The binder, an antibody Fv, covers a mixed surface of a DUF4162 domain-containing protein from Bacteroidota: strands bearing both acidic and hydrophobic side chains, the neighbouring loops, and helical segments that include the charged C-terminal helix.

Target sequence: MFSTHILPEVEATCDRILIINKGKIVADGTATTLRQQAQGQDIYHVRIEDGPVEEVRNRIRSLASVESVDILDAGRHRFEVISKPNIPSNRDLFNLSVQHKWVITEMIPFETKLEDIFRDLTMN

Starting Fv: VH: EVQLQQSGAELVRPGALVKLSCKASGFDVAGYQIHWVKQRPEQGLELIGWIMAEVGLIIYDPKFQDKASITADTSSNTAYLQLSSLTSEDTAVYYCARRHGLARLYWGQGTTLTVSS VL: DIKMTQSPSSMSASLGESVTITCKASRDVDDYLSWYQQKPWKSPKTLIYYIDVLKDGVPSRFSGSGSGQDYSLTISSLESDDTATYYCLQAGSDPLTFGSGTKLELK

Here is the predicted structure of the unmutated complex.
Amino acid sequence: MFSTHILPEVEATCDRILIINKGKIVADGTATTLRQQAQGQDIYHVRIEDGPVEEVRNRIRSLASVESVDILDAGRHRFEVISKPNIPSNRDLFNLSVQHKWVITEMIPFETKLEDIFRDLTMN
Amino acid sequence: EVQLQQSGAELVRPGALVKLSCKASGFDVAGYQIHWVKQRPEQGLELIGWIMAEVGLIIYDPKFQDKASITADTSSNTAYLQLSSLTSEDTAVYYCARRHGLARLYWGQGTTLTVSS
Amino acid sequence: DIKMTQSPSSMSASLGESVTITCKASRDVDDYLSWYQQKPWKSPKTLIYYIDVLKDGVPSRFSGSGSGQDYSLTISSLESDDTATYYCLQAGSDPLTFGSGTKLELK
């Protein structure tokens, strides 16, 4: 367990990050937790085969957990699914595909790079 | 429907302070990143900073750290941009925008700020 | 911060022609590259995101391409409604950064 550079008002332990700016805690948690909180929405890139691309998009759009869905590549049956805040859509996507006998061959979560956020805070 | 309604145009004197508002409808402002963007006349788009109110994160571009203060009032579903020590360099249109997914933004209509002596 | 170098800064073209606008990132943006159209006195509108995915309602004469650090927007069969300023936006790394813009005028 080690650290290299700790700025004033920044405290770090092995896997936990605590950032204090102007006497106020502005970040507290693991790097993964803070990234998810800063992003707000869960984002998935999925491949869903055995269903017509437009029908798959329309039914995903109707899911309560989904804010939007877009076709990334119609020929490869790839979609970007953006969840509503605090409502992950991955389980609903799975259940929908089972209901319609579609096959999910890929489900990849996407996220921003948290390092740039922390770099800005620690340099202040 | 997602909408961001920004406050009206401002005409202010140098050295003054102004607070611009961005009222969200169709979504809770607290759950999304709200970005502020400056566009000077005939110039490009510059990010000022953003707020994620649910977790209390406020991030500024270093260029604006001593100029801008970004806040949100979740009870009124409104984000704010405060600009201080105004000069003619602050004359611009200011946009608020809600981040959608990674690379998309829903934009407000913009607020024109004119700083004139 | 990732710098987005957009070129050209302005251009003129005729109806029906094809034009290409480029953006170069100072680092790899992991395919999180979008294109915006802005008309005078209007806020920017999304045309394309994730390199080449058209937003609903955007005509297919708009297309995007690229990878890594080099990206382009192509507008084929130009129409008068295409007179606007175009911006790229990267979201591969925070903060979000915009290209400097390309003003397109039709002759």

Binder residues carry the prefix H: or L: for the heavy or light chain, and target residues have no prefix. Numbering is sequential along each chain rather than by an antibody scheme. Every structure and outcome here comes from computation, and none from an experiment. Each candidate is compared with its parent, the best design up to that point.

The first candidate is H:M52R/L:Y32R/L:D94N. In the parent, H:Met52 grazes Gln37, Ala38 and Gly40, L:Tyr32 rests on Phe110, and L:Asp94 lies loosely beside Thr112, Asp116 and Ile117. It seems from the prediction that this variant binds more strongly, and it becomes the parent. H:Arg52 hydrogen-bonds to the Gln37 backbone, while L:Arg32 only brushes Phe110. L:Asn94, in CDR-L3, bonds to Asp120 and, through its backbone, to Asp116. A neutral amide probably suits this acidic helix better than a carboxylate, though the three mutations cannot be credited separately.

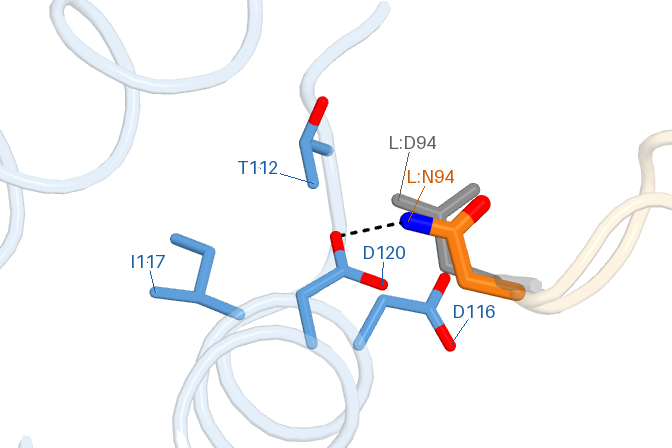
L:D94N beside Thr112, Asp116, Ile117 and Asp120, with the old side chain gray, the new one orange and target residues blue. These views use one predicted model apiece and draw its polar contacts as dashes; only those that persist from model to model count as bonds in the text.

H:L102Y/L:R27L replaces a CDR-H3 leucine lying against Ile43 and Phe110, and a CDR-L1 arginine close to the like-charged Arg119. Bottom line on this pair: predicted binding is essentially unaffected, and the parent stays. H:Tyr102 keeps the hydrophobic contacts and bonds to the backbone of Phe110 and Thr112, whereas L:Leu27 finds no lasting partner. L:Tyr50 lets go of Glu80, which may offset the gains.

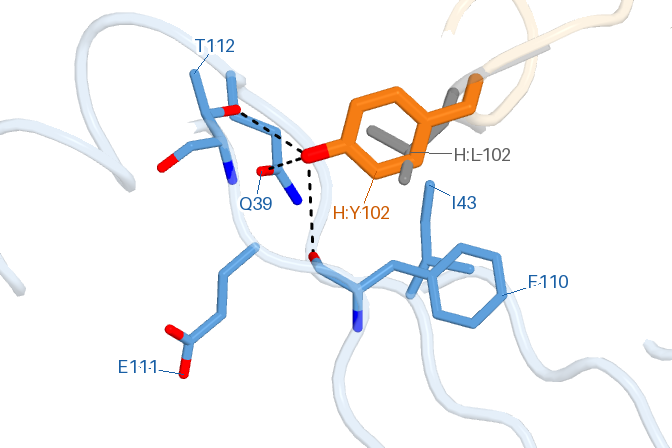
H:L102Y with Gln39, Ile43, Phe110, Glu111 and Thr112.

In H:G31Q/L:S93H, the outgoing glycine just reaches Pro85, and the serine hydrogen-bonds to Asp116 and Arg119. The modelled interaction gains strength over the parent, and both mutations are carried forward. H:Gln31 now lies against Pro85 and L:His93 against Lys113, while L:Arg27 forms a salt bridge with Glu115. The larger side chains plausibly cover more target surface, but either or both could be responsible.

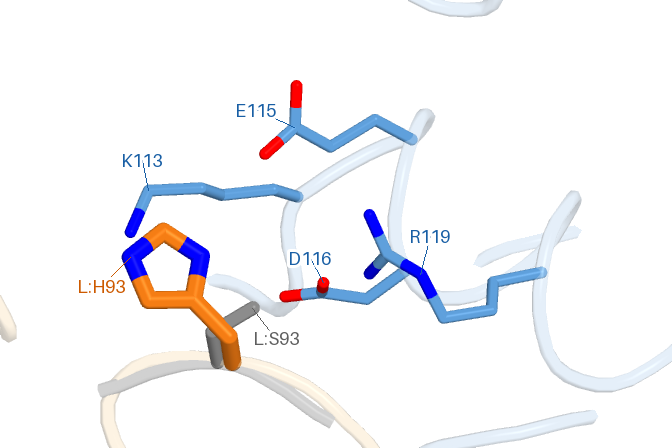
L:S93H among Lys113, Glu115, Asp116 and Arg119.

H:Y32G/L:N94D changes a CDR-H1 tyrosine that sits against Gln41, Glu67 and Pro85 and bonds to Glu67, along with the asparagine bonded to Asp116, Arg119 and Asp120. This variant seems, as modelled, to bind less strongly than the parent. H:Gly32 makes no stable contact, and L:Asp94 puts a negative charge beside Asp116 and Asp120. Both the missing ring and charge repulsion are likely costs.

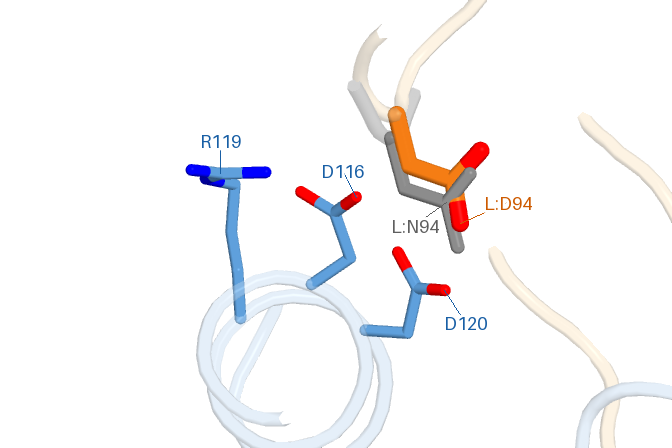
L:N94D next to Asp116, Arg119 and Asp120.

H:W50R/H:I59L alters two CDR-H2 residues that each lean on Asp120. The bottom line is little change in computed binding, so neither is kept. H:Arg50 makes a salt bridge with Asp120, and H:Leu59 touches Asp120 and Asn124, but H:Tyr60, H:Pro62 and H:Gln65 lose their hold on the target's C-terminus. The new ion pair may merely compensate for that loss.

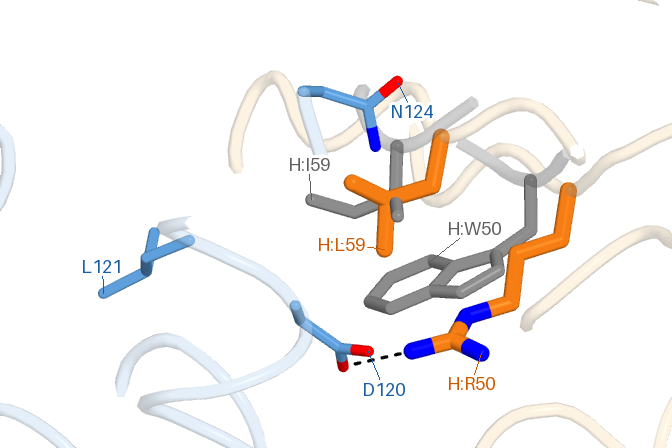
H:W50R/H:I59L with Asp120, Leu121 and Asn124.

L:Y50P exchanges the CDR-L2 tyrosine that contacts His45 and hydrogen-bonds to Glu80. The predicted interaction keeps about the strength of the parent, which is retained. The proline settles against Leu72, and neighbouring L:Tyr49 takes over the bond to Glu80. That handover may be why so drastic a substitution is tolerated.

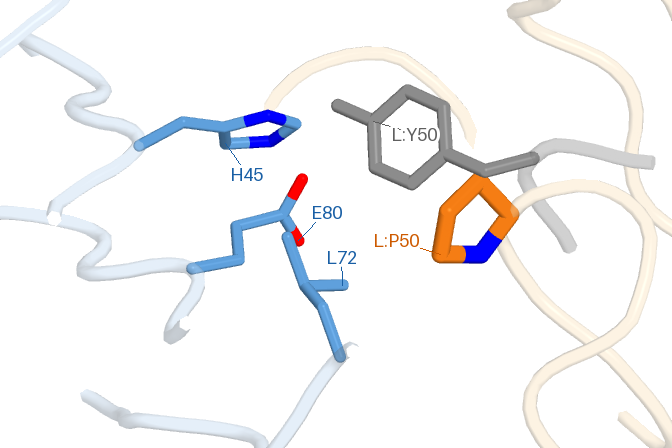
L:Y50P near His45, Leu72 and Glu80.

H:R52Y/L:H93Y puts tyrosines in place of the arginine bonded to the Gln37 backbone and the histidine resting on Lys113. It seems that this variant binds about as strongly as the parent in the model, and it is not adopted. H:Tyr52 only skims the stretch from Gln37 to Gly40, while L:Tyr93 covers Lys113 and Glu115. A loss at one site may balance a gain at the other, or both sites may be permissive.

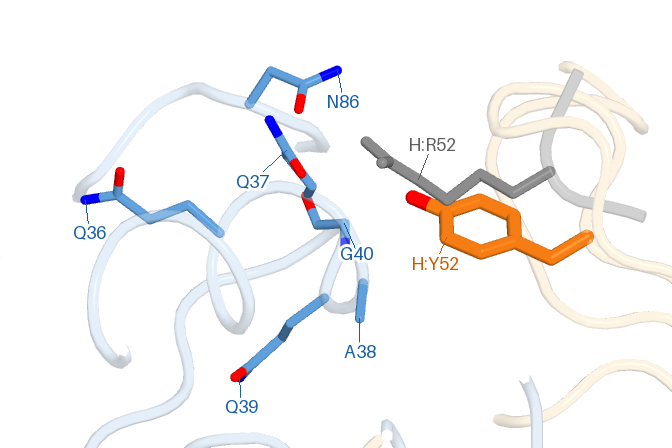
H:R52Y alongside Gln36 through Gly40 and Asn86.

H:Y32K acts alone on the tyrosine that spans Gln41, Glu67 and Pro85. Bottom line on this mutation: poorer predicted binding. The lysine forms a salt bridge with Glu67 and a hydrogen bond with Gln41, but the ring's close packing is gone, as is the bond from H:Glu54 to Asn86. Complementary charge appears to be no substitute for tyrosine's broad, flat surface here.

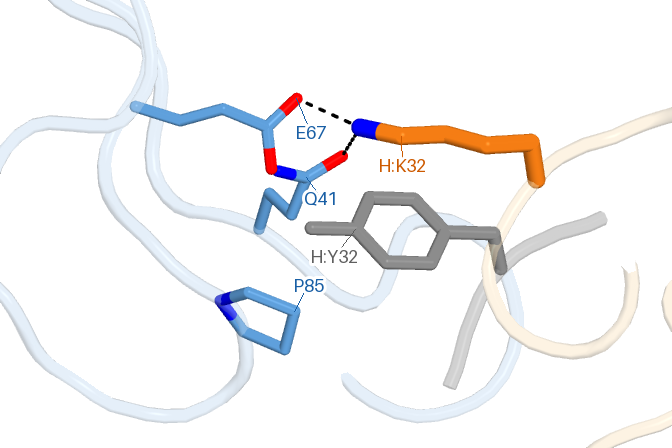
H:Y32K with Gln41, Glu67 and Pro85.

H:L57F enlarges a CDR-H2 leucine in marginal contact with Gln37, Ala38 and Leu121. The computed interaction holds at roughly the parent's strength, so the leucine stays. Phenylalanine fits more closely against the same residues, and the H:Ile58 backbone bonds to Asn124. The contacts do not explain why this brings no benefit.

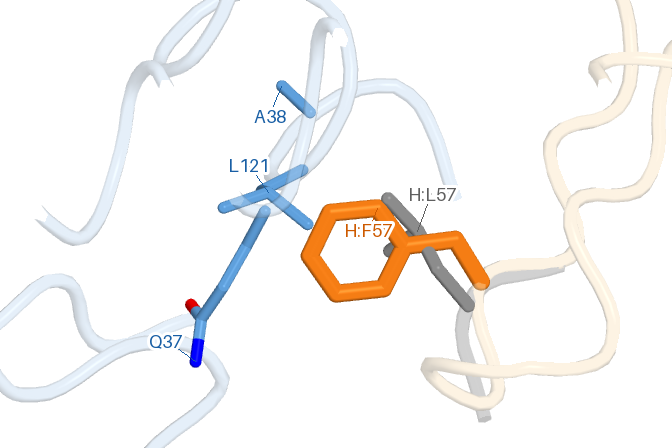
H:L57F beside Gln37, Ala38 and Leu121.

H:H100W replaces the CDR-H3 histidine that lies against Glu67 and Ile82 and hydrogen-bonds to Ser68. The prediction suggests that this variant binds more strongly, making it the new parent. Tryptophan itself only grazes Ser68 and Ile82, so its own contacts do not account for the result. Elsewhere, L:Arg32 and L:Tyr50 close onto Phe110, and L:Arg32 bonds to the Glu111 backbone. The bulky ring may act indirectly, by changing how the Fv sits on the target.

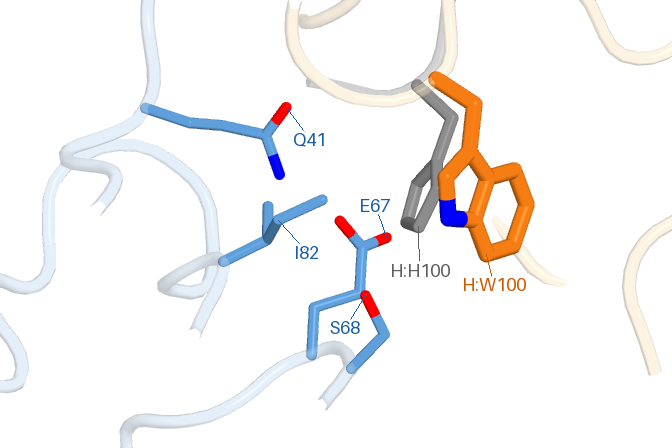
H:H100W among Gln41, Glu67, Ser68 and Ile82.

H:Y32W/H:L102N/L:D56E changes the tyrosine bonded to Glu67, the leucine now nestled against Gln39, Phe110 and Glu111, and a CDR-L2 aspartate paired with Arg57. The modelled interaction loses a great deal of strength against the parent. L:Glu56 preserves the salt bridge, and H:Trp32 preserves the packing but not the hydrogen bond. H:Asn102 hardly engages the target. A polar amide beside Ile43 and Phe110 is a plausible cause, as is the missing hydroxyl, but neither is isolated.

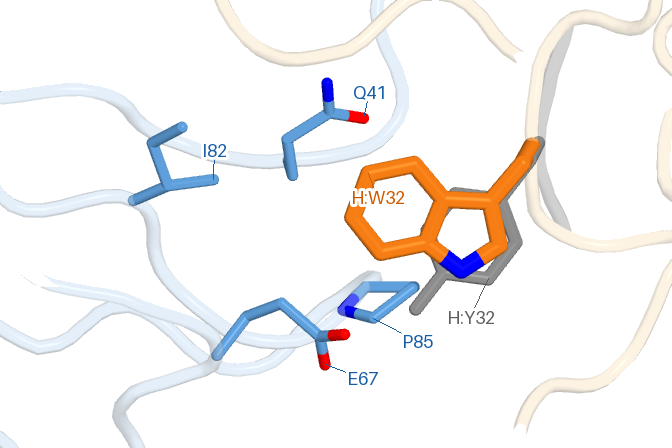
H:Y32W with Gln41, Glu67, Ile82 and Pro85.

In H:R52K/H:L57F/L:H93S, the outgoing arginine bonds to the Gln37 backbone, the leucine brushes Ala38 and Leu121, and the histidine now sits loosely by Lys113, Glu115 and Asp116. The bottom line is weaker computed binding. H:Lys52 keeps the backbone bond, H:Phe57 fits closely as before, and L:Ser93 regains its bonds to Asp116 and Arg119. However, H:Leu102 slips from Gln39 and Glu111, and L:Arg32 from Phe110. Since H:L57F alone is neutral on an earlier parent, the other two mutations are the likelier causes.

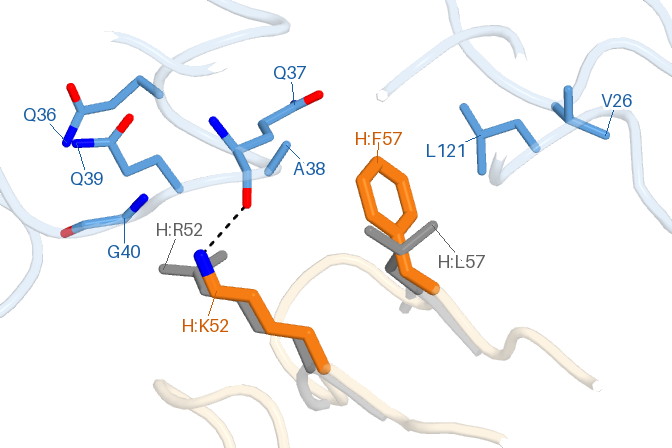
H:R52K/H:L57F near Gln36 through Gly40 and Leu121.

H:R98V/L:P95L swaps a CDR-H3 arginine that forms a salt bridge with Glu67, and a CDR-L3 proline just within reach of Arg119. The predicted interaction falls far below the parent's strength. H:Val98 has no lasting target contact, and L:Leu95 only skims Asp120. Losing the ion pair probably hurts, and removing the proline may also loosen the loop that presents L:Asn94.

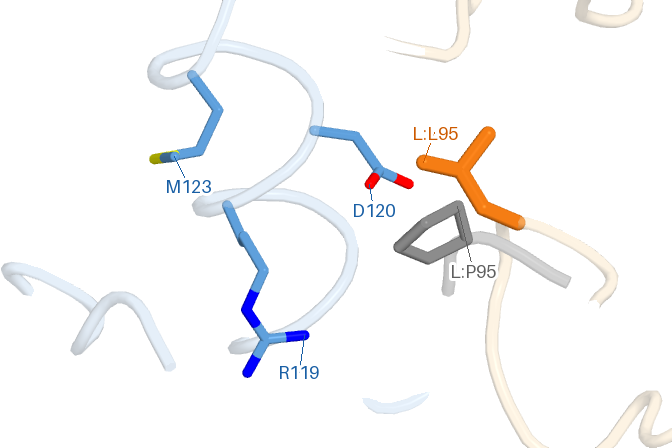
L:P95L next to Arg119, Asp120 and Met123.

L:R32W/L:Y50F alters two residues that meet Phe110. The arginine also bonds to the Glu111 backbone, while the tyrosine touches His45 and Leu72 and bonds to Glu80. It seems from the model that this variant binds far less strongly than the parent. L:Trp32 retains only Phe110 and L:Phe50 only His45, and H:Leu102 comes away from its patch. Aromatic bulk apparently cannot replace the polar groups that help seat this region, although each mutation's share is unknown.

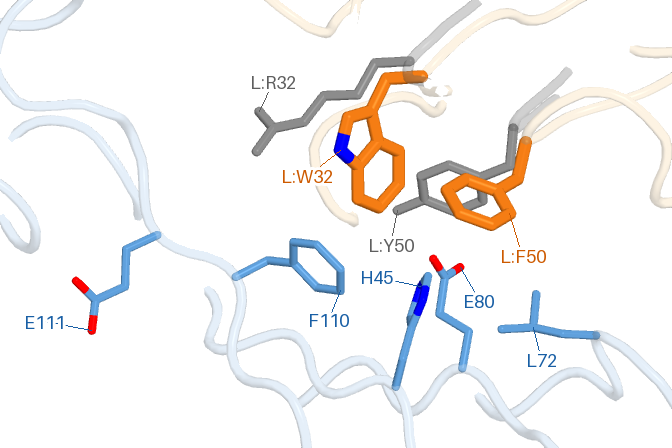
L:R32W/L:Y50F with His45, Leu72, Glu80, Phe110 and Glu111.

H:V55I adds one carbon to a CDR-H2 valine resting on Gln37. Bottom line on H:V55I: binding is predicted to be poorer. The isoleucine makes only glancing contact with Gln37 and Ala38, and H:Gln33 loses its bond to the Ala38 backbone. The longer branch may not fit where valine does, and so may shift the loop.

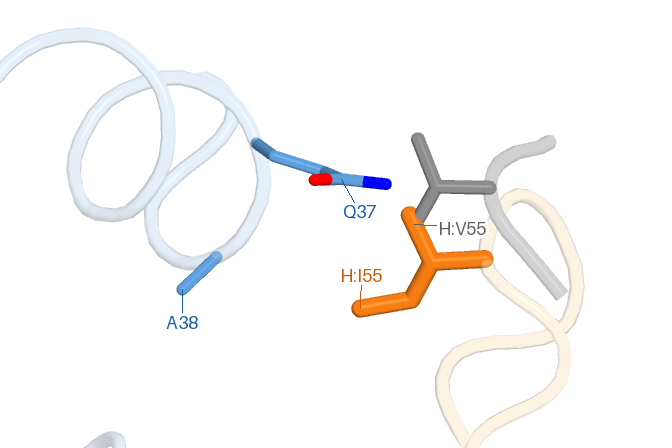
H:V55I beside Gln37 and Ala38.

H:I59V/H:L102T/H:R104K changes the isoleucine against Asp120, the leucine against Gln39, Phe110 and Glu111, and a CDR-H3 arginine paired with Asp70. The computed interaction is much weaker than the parent's. H:Val59 and H:Lys104 keep their predecessors' partners, and H:Thr102 lies against Ile43 and Phe110. The bonds from L:Arg32 to Glu111 and from L:Asn94 to Arg119 disappear. Smaller side chains may support the interface less well, but the contacts only partly explain so large a drop.

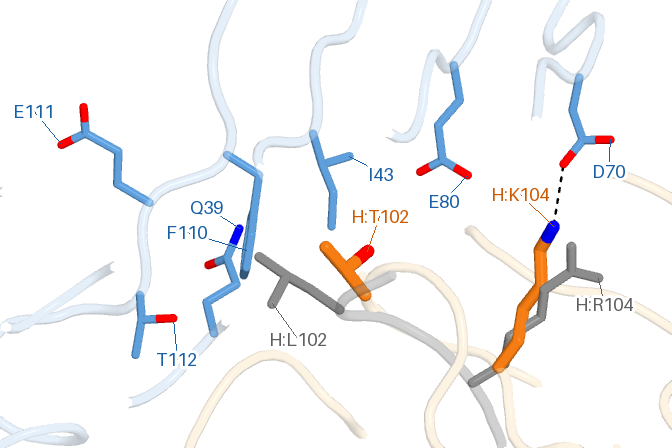
H:L102T/H:R104K among Gln39, Ile43, Asp70, Glu80 and Phe110 through Thr112.

H:W100S replaces the tryptophan that lightly touches Ser68 and Ile82. In the prediction, this variant seems to bind less strongly than the parent. Serine gains a hydrogen bond to Glu67, yet H:Val55, H:Gln33 and H:Leu102 lose their respective contacts with Gln37, Ala38 and Gln39. With histidine and serine both behind tryptophan, bulk appears to matter more here than a local hydrogen bond.

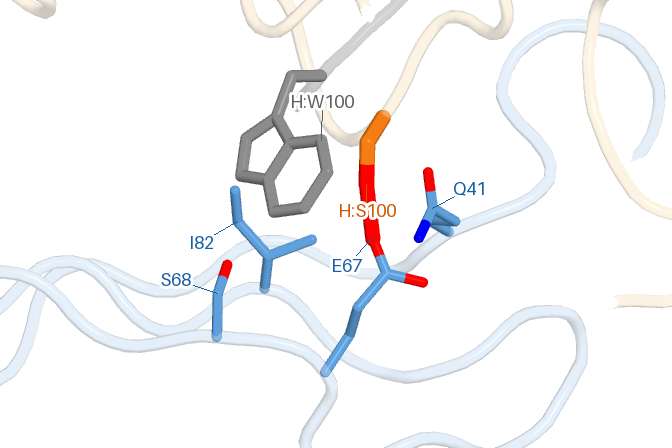
H:W100S with Gln41, Glu67, Ser68 and Ile82.

The best design overall carries H:G31Q/H:M52R/H:H100W/L:Y32R/L:S93H/L:D94N. It is predicted to bind far more strongly than the starting Fv, and its interface is modelled with confidence.

Final Fv: VH: EVQLQQSGAELVRPGALVKLSCKASGFDVAQYQIHWVKQRPEQGLELIGWIRAEVGLIIYDPKFQDKASITADTSSNTAYLQLSSLTSEDTAVYYCARRWGLARLYWGQGTTLTVSS VL: DIKMTQSPSSMSASLGESVTITCKASRDVDDRLSWYQQKPWKSPKTLIYYIDVLKDGVPSRFSGSGSGQDYSLTISSLESDDTATYYCLQAGHNPLTFGSGTKLELK

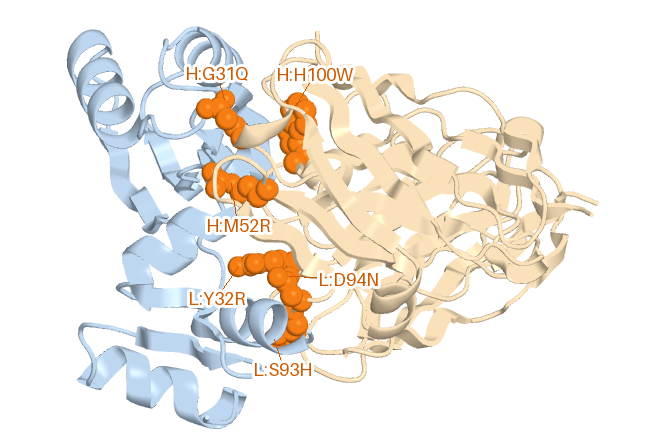
The whole final complex, with the target pale blue, the binder pale orange and the side chains that differ from the start as orange spheres.

The predictions favor a binder that meets the target's acidic strands with arginine and tyrosine: H:Arg98 and H:Tyr32 at Glu67, H:Arg104 and L:Tyr49 at Asp70, and L:Tyr50 at Glu80, though proline is tolerated at that last position when L:Tyr49 steps in. Around Phe110 and Glu111, they favor a sizeable hydrophobic side chain such as H:Leu102, together with L:Arg32 reaching the target backbone. The C-terminal helix is best met by neutral, hydrogen-bonding L:Asn94, flanked by L:His93 and L:Pro95. Single mutations give the clearest support for a bulky ring at H:Trp100, an aromatic side chain at H:Tyr32 and a compact one at H:Val55. The other preferences are inferred from combined mutations or from contacts alone.

The predictions disfavor a carboxylate facing Asp116 and Asp120, small polar replacements for H:Leu102, and combinations that remove the salt bridge to Glu67 or strip the hydrogen-bonding contacts from L:Arg32 and L:Tyr50 together. An added salt bridge or closer packing at one site often brings no predicted gain, so a mutation is best judged by what happens across the whole interface.